The target is a HIT domain-containing protein from the Ectothiorhodospiraceae.

Target sequence: MAVFELDERLEADSVAVGTRDGCLVRLFRDAHYPWLLVIPAMGCFREWWELTPGQRMAVDGVLAECARVLSVLPGVEKTNLATLGNLVPQLHWHVVGRRAGDPAWPGPVWGHGDPQPYAPEEQADLVAHLRHALDLHAVDEAESGYVR

Starting binder sequence: RLSLVERLLSKKYFKYLLKELKEARKSGDEDKARFYERYLRARREFRRSSRSRRSRSSGGSSRRRRI

Backbone model:
């Protein structure tokens, strides 16, 4: 029986923020942009059309809330929403806060430059803020992301 | 220059959030008002966590044991 398991690259490139409505929400490890990943964990999916209408509605709600929270962060002027999957086929969305003059502006952030890690205390503080602002359930210390 | 977290804690950003909340309440936009109320609550919890980290540096332990 297939059990959801977070792809190791998504796990390596991000830190857990929390969960809601069957989705994992993670902060991508690049301090240039406030950048969230949303991964539906209620099954094993590659493409958004594999989700049922009810599952897509749940994902949509999480994506909208992520975009709204990012939109009011200091300096954010616009949000970008995308799902790609060319390198990591496990279905996931990017929700990215953007502003004029950010490093990739006006282009997409994917493939632009090298990520800049957060300082550890800054990362922890931002994660805690986002978890509360998004009303997420906390993830246990393991960060393994397994949902059984 | 300032990190995102430092800007989240700034007085300038706090005033911005309060202004948005006041405008949402004035216009009767209850969904927007609830959003900013939650966001302000998240910021308040974050500030409490920061204070807690600083206060844990208190020195001596008192011994009442008895326990």
């Amino acid at each position: 029986m297939a059990v959801f398991e977070l792809d190791e690259r998504l796990e390596a490139d991000s830190v857990a923020v929390g969960t809601r409505d069957g989705c994992l929400v993670r902060l991508f490890r690049d301090a240039h942009y406030p950048w969230l990943l949303v991964i539906p964990a209620m099954g094993c999916f590659r493409e958004w059309w594999e989700l049922t209408p009810g599952q897509r509605m749940a994902v949509d709600g999480v994506l909208a809330e992520c975009a709204r929270v990012l939109s009011v962060l200091p300096g954010v002027e616009k949000t970008n929403l995308a799902t790609l999957g060319n390198l990591v086929p496990q279905l996931h969305w990017h929700v990215v806060g953007r502003r004029a003059g950010d490093p990739a502006w006006p282009g997409p952030v994917w493939g632009h430059g090298d990520p800049q890690p957060y300082a550890p205390e800054e990362q922890a503080d931002l994660v805690a803020h986002l978890r509360h602002a998004l009303d997420l359930h906390a993830v246990d210390e393991a960060e393994s992301g397994y949902v059984r | 220059r300032l990190s995102l977290v430092e800007r989240l804690l700034s007085k300038k950003y706090f005033k911005y959030l309060l202004k948005e909340l006041k405008e949402a309440r004035k216009s009767g936009d209850e969904d927007k008002a609830r959003f900013y109320e939650r966001y302000l609550r998240a910021r308040r919890e974050f500030r409490r966590s920061s204070r807690s980290r600083r206060s844990r540096s208190s020195g001596g332990s008192s011994r009442r044991r008895r326990i």

Every structure and every verdict on binding here is computed, and nothing was measured in a laboratory.

Phe35 sits on the binder's third helix. What does the substitution Phe35Tyr do to the starting design? It is predicted to be harmless, ranking about the same, so the starting design stays as the working design. Phe35 lies against the target's Arg68, Val69 and Val72, whereas Tyr35 keeps only Arg68. Contacts elsewhere thin out too, including a salt bridge from the binder's Asp31 to Arg68. These losses would suggest a penalty, so the contacts don't explain the level result.

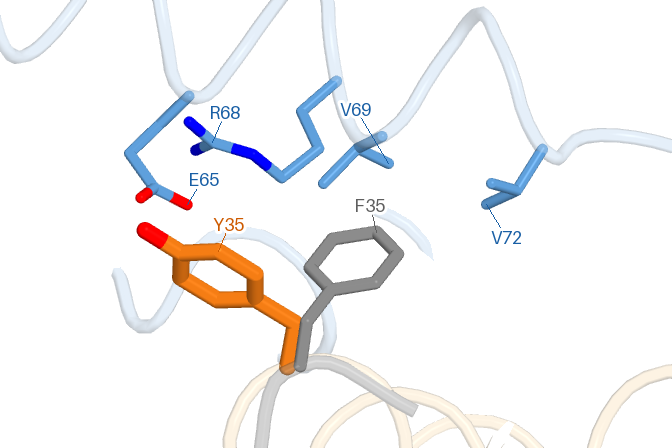
Close-up of Phe35Tyr, with the old side chain in gray, the new one in orange and the target's Glu65, Arg68, Val69 and Val72 in blue. Here and below, any dashes link polar atoms that lie close in one sampled model; the text counts only contacts that most of the models share.

One turn further along the same helix, how does Tyr39Gln fare? It brings a large predicted gain and is carried forward. Tyr39 rests on the target's Val69, Val72, His129 and Ala133 and hydrogen-bonds to His129. Gln39 touches only Ala133, but its side chain hydrogen-bonds to that residue's backbone. Nearby, the binder's Arg38 gains contact with the target's Asp135. Perhaps a smaller, polar side chain simply suits this spot better than a bulky ring, even with fewer contacts.

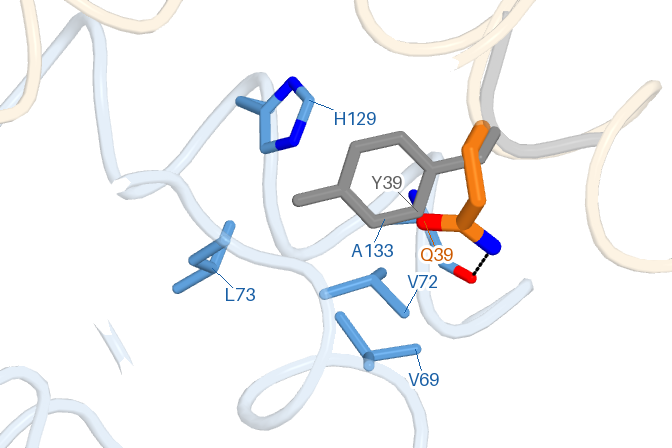
Close-up of Tyr39Gln with the target's Val69, Val72, Leu73, His129 and Ala133.

Suppose Arg43, also on the third helix, becomes lysine while keeping its positive charge. Is Arg43Lys an even trade? No: it ranks worse, and the working design keeps Arg43. Both side chains only graze the target's His129, and no other contact changes. The contacts therefore leave the predicted loss unexplained.

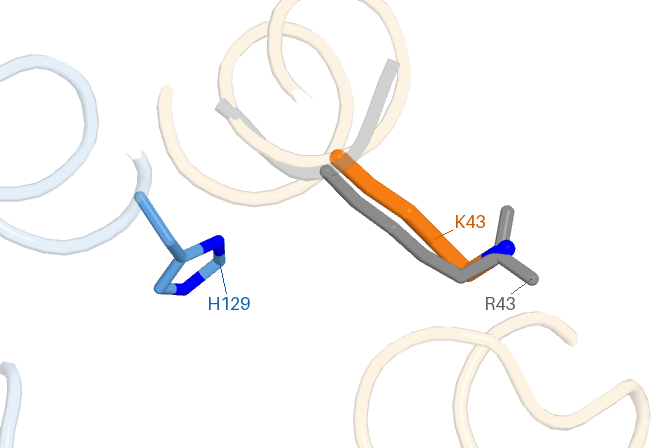
Close-up of Arg43Lys with the target's His129.

What if two substitutions arrive together, Ala42Leu on the third helix and Arg64His in the loop near the binder's end? The pair is predicted to be strongly harmful and is dropped. Leu42 meets the same target residues as Ala42, His132 and Ala133, while position 64 has no lasting contact either way. Elsewhere, Val5 loses Asp125 and Arg38 loses Asp135. Leucine's extra bulk may be poorly accommodated, but this trial can't separate the two changes.

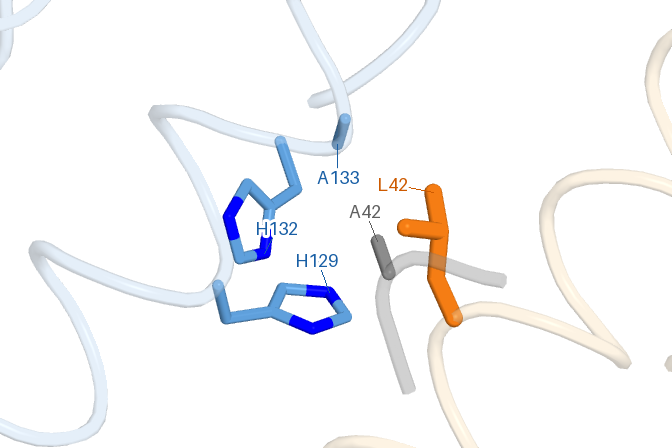
Close-up of Ala42Leu with the target's His129, His132 and Ala133.

Now position 39 returns to its original residue: what do Gln39Tyr and Ser50Val, both on the third helix, do together? Predicted affinity is lower, so glutamine and serine stay. Tyr39 regains Val72, His129 and a hydrogen bond to His129, but gives up the side-chain bond to the backbone of Ala133. Position 50 stays at the fringe, near the target's Asp125. The direction agrees with the earlier gain from Tyr39Gln, though Ser50Val may share the blame.

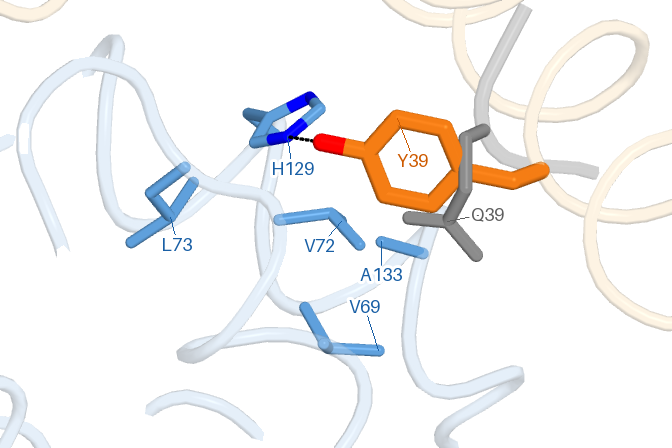
Close-up of Gln39Tyr with the target's Val69, Val72, Leu73, His129 and Ala133.

Can the binder take Tyr13Leu on its second helix along with Ala42Lys on its third? The pair ranks far worse, and neither is kept. In the working design, Tyr13 lies on the target's Leu73 and Pro74 and its side chain hydrogen-bonds to the backbone of Val72; Ala42 sits against His132 and Ala133. With both changed, the model finds no placement it trusts, so there are no new contacts to read. Leucine cannot make a side-chain hydrogen bond, and lysine puts a long, charged chain where a small one was; either could contribute.

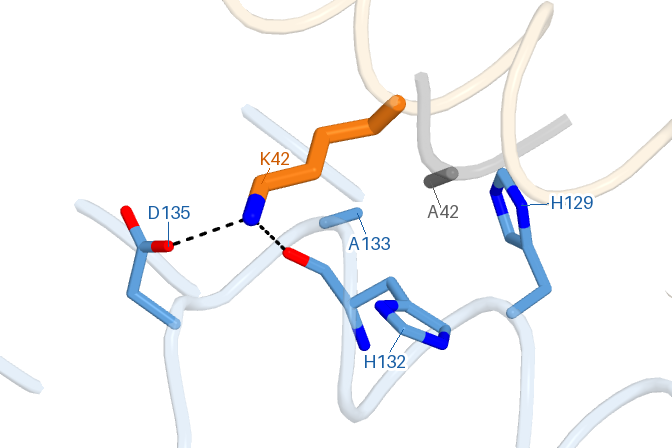
Close-up of Ala42Lys with the target's His129, His132, Ala133 and Asp135.

Back at position 35, would a greasy but non-aromatic residue do, as in Phe35Ile? The prediction is a large loss, and phenylalanine remains. Ile35 still touches the target's Arg68 and Val72 but loses Val69, and the whole binder shifts. Arg34 picks up a salt bridge to Glu65, while Asp31 loses its own to Arg68 and Arg38 loses Asp135. A likely reason is that isoleucine is smaller and lacks the flat ring.

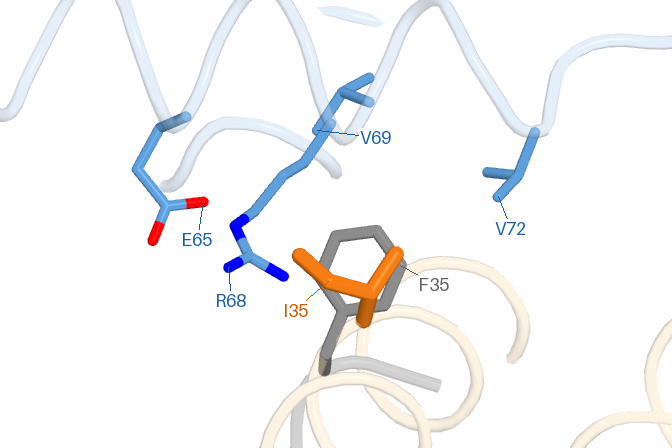
Close-up of Phe35Ile with the target's Glu65, Arg68, Val69 and Val72.

Arg54 lies towards the end of the third helix. What follows from reversing its charge with Arg54Glu? Very little: it is predicted to be harmless, and since it ranks about level, the working design is unchanged. Arg54 only brushes the target's Glu121, and Glu54 has no lasting contact. A side chain so marginal probably has little to lose.

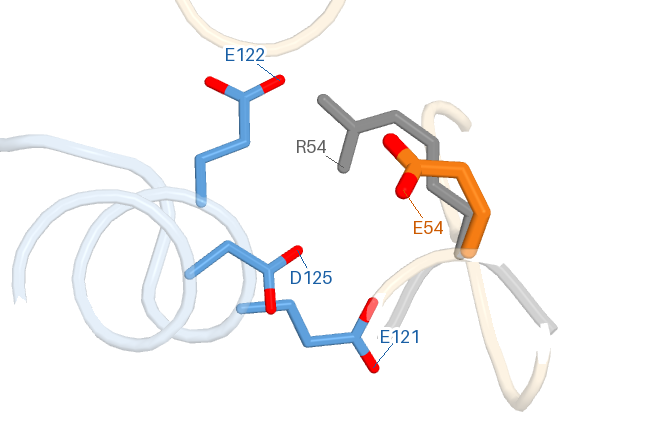
Close-up of Arg54Glu, the old binder laid onto the new pose, with the target's Glu121, Glu122 and Asp125.

Its neighbour Arg53 can be stripped of charge altogether. Does Arg53Met matter? Again the predicted effect is about nil, and arginine stays. Here, though, a real contact goes: Arg53 forms a salt bridge with the target's Asp125, and Met53 holds nothing steadily. The level ranking suggests that this one salt bridge adds little in this design.

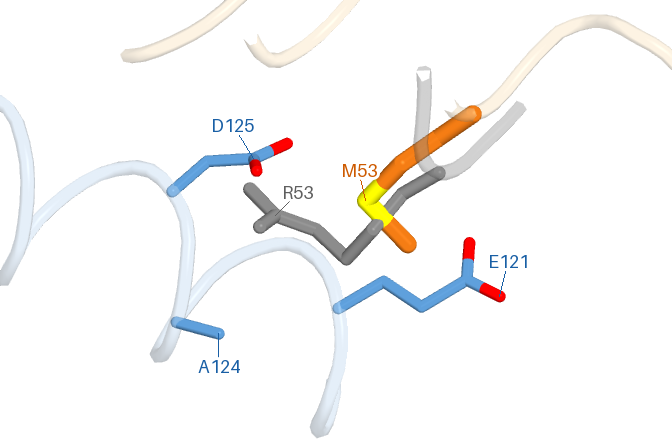
Close-up of Arg53Met with the target's Glu121, Ala124 and Asp125.

How does the working design respond to Phe35Gln and Arg53Lys, made together on the third helix? It responds badly, with a large predicted loss, and both are rejected. Phe35 had covered the target's Arg68, Val69 and Val72, and Arg53 had paired with Asp125; the changed binder has no dependable modelled position. Glutamine is polar and has no ring, which seems a poor match for two valines. Arg53Met was harmless alone, so suspicion leans towards position 35, but the pair was not split.

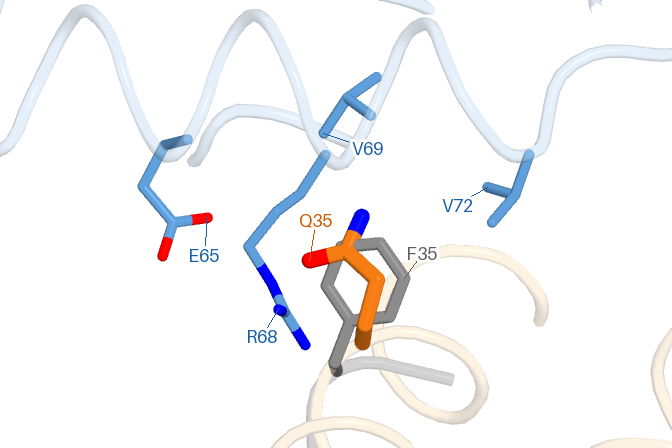
Close-up of Phe35Gln with the target's Glu65, Arg68, Val69 and Val72.

Phe35Tyr made no difference in the starting design. Does it still pass now that residue 39 is glutamine? This time it ranks far worse, and Phe35 is retained. The model cannot place the tyrosine version reliably, so the lost contacts with Arg68, Val69 and Val72 have no clear replacements. Tyrosine differs only by a polar hydroxyl, which may be unwelcome here, yet that alone doesn't explain why the same substitution was tolerated before.

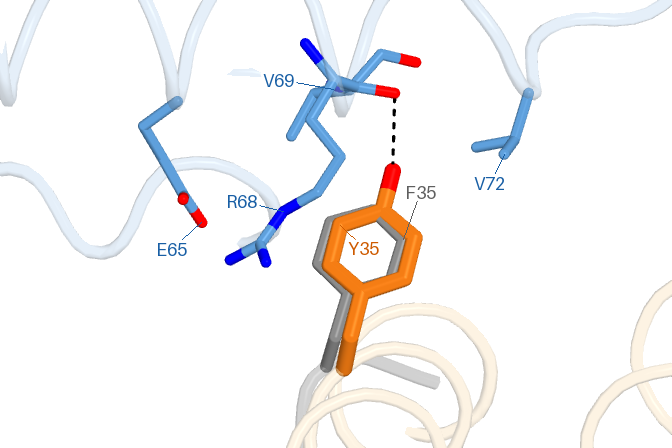
Close-up of Phe35Tyr with the target's Glu65, Arg68, Val69 and Val72.

What do Leu8Met on the first helix and Ser49Arg on the third do as a pair? Predicted affinity is higher, and both join the working design. Leu8 touches the target's Pro74 and His129; Met8 touches these plus Leu73 and Leu126. Ser49 had no steady partner, whereas Arg49 forms a salt bridge with Asp125 and lies on Ala128. Opposite charges attract, and methionine is long and flexible, so either change could help, but the trial cannot divide the credit.

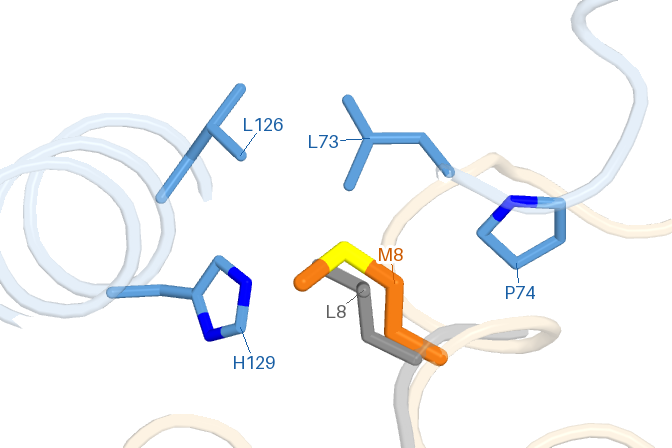
Close-up of Leu8Met with the target's Leu73, Pro74, Leu126 and His129.

Could charged residues serve at two contact positions at once, through Tyr13Glu and Ala42Arg? They are predicted to be severely harmful, and the working design keeps Tyr13 and Ala42. Tyr13 had rested on the target's Val72, Leu73 and Pro74, with a side-chain hydrogen bond to the backbone of Val72, and Ala42 on His132 and Ala133. No trustworthy arrangement replaces these. Glutamate brings charge to a largely nonpolar patch and arginine brings bulk beside Ala133, but their effects remain tangled.

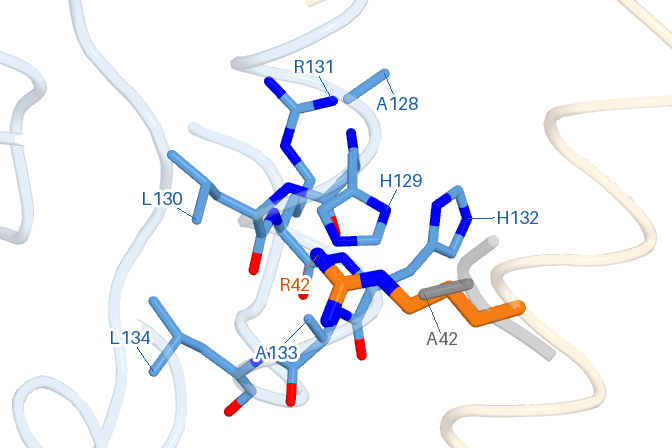
Close-up of Ala42Arg, the variant laid onto the earlier design's pose, with the target's Ala128, His129, Leu130, Arg131, His132, Ala133 and Leu134.

Would more aromatic surface help, with Arg7Tyr on the first helix and Tyr16Trp on the second? The pair ranks worse and is left out. Tyr7 still covers the target's Pro74, and Trp16 settles on Val72, which Tyr16 only skimmed. Locally nothing looks lost, but the binder's Arg1 now sits near the target's Arg99, where like charges repel. That may be part of the cost; the contacts give no fuller answer.

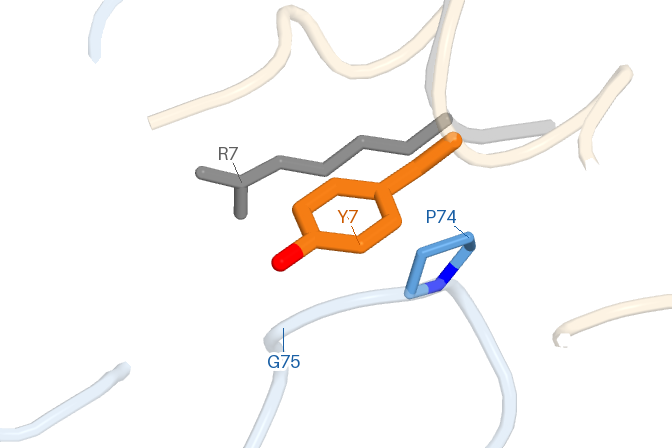
Close-up of Arg7Tyr with the target's Pro74 and Gly75.

What happens when Tyr13Trp on the second helix is combined with Phe46Leu on the third? The combination is predicted to be helpful, and both are carried forward. Trp13 keeps all of Tyr13's contacts, including the side-chain hydrogen bond to the backbone of Val72, and adds His129. Leu46 keeps Asp125 but gives up His129. Ser3 and the backbone of Leu4 also gain hydrogen bonds to the target's Glu122. Tryptophan's larger aromatic surface may help, though the gain belongs to the pair.

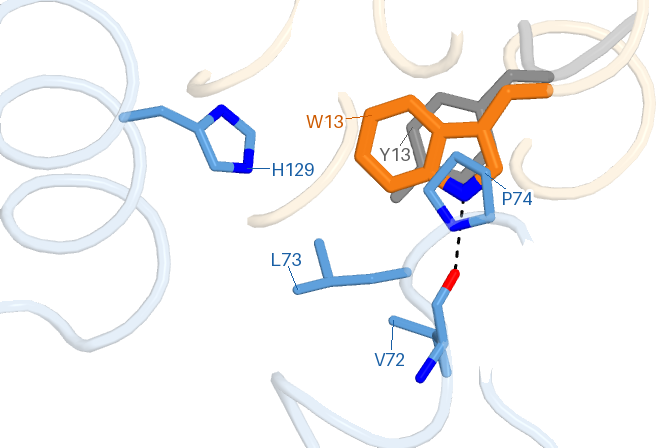
Close-up of Tyr13Trp with the target's Val72, Leu73, Pro74 and His129.

With those changes in place, is Phe35Tyr acceptable? It is not: the predicted loss is large, and phenylalanine stays. Phe35 touches the target's Glu65, Arg68, Val69 and Val72. Tyr35 keeps Arg68 and Val69 and even adds side-chain hydrogen bonds to their backbones, but loses Glu65 and Val72, while Arg38 loses Ala133. The new hydrogen bonds evidently don't make up for the change in the prediction, perhaps because the ring's nonpolar contact matters more.

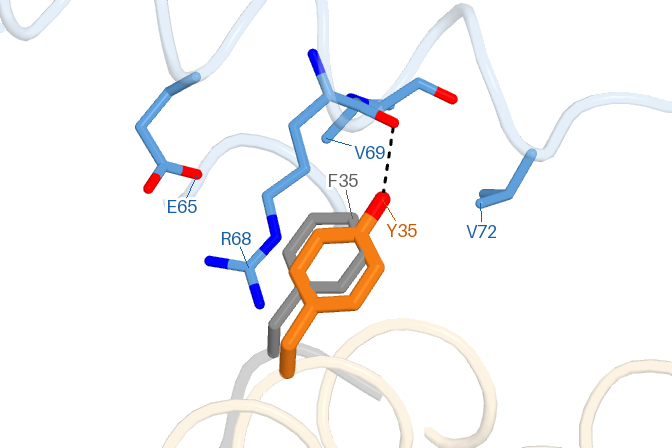
Close-up of Phe35Tyr with the target's Glu65, Arg68, Val69 and Val72.

The best design overall is therefore the one carrying Leu8Met, Tyr13Trp, Tyr39Gln, Phe46Leu and Ser49Arg, and it ranks far better than the start.

Final binder sequence: RLSLVERMLSKKWFKYLLKELKEARKSGDEDKARFYERQLRARRELRRRSRSRRSRSSGGSSRRRRI

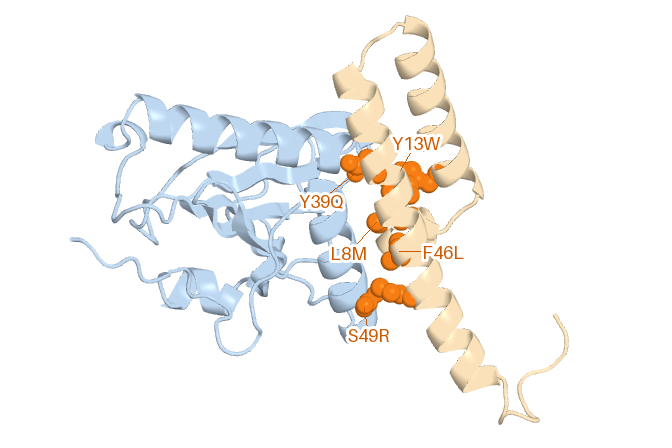
The whole final complex, with the target in pale blue, the binder in pale orange and the side chains that differ from the start as orange spheres.

What does this target want from a binder? The predictions favor phenylalanine at position 35, against Arg68, Val69 and Val72: isoleucine fails, glutamine fails in a pair, and tyrosine passes only in the starting design. Position 39 favors glutamine, bonded to the backbone of Ala133, over tyrosine. Position 13 appears to want a broad aromatic side chain over Val72, Leu73 and Pro74, and position 42 a small alanine beside His132 and Ala133, although every trial at these two positions involved a second change. Methionine at 8 and arginine at 49, facing Asp125, look favorable as a pair. Near the acidic Glu121 and Asp125, positive charge makes sense, yet Arg53 and Arg54 each proved dispensable when changed alone, before Arg49 was present. Arg43 is better left as it is, for reasons the contacts don't show. The main things to avoid are polar or smaller replacements for Phe35 and, more tentatively, bulk or charge at 42 and the loss of the aromatic ring at 13.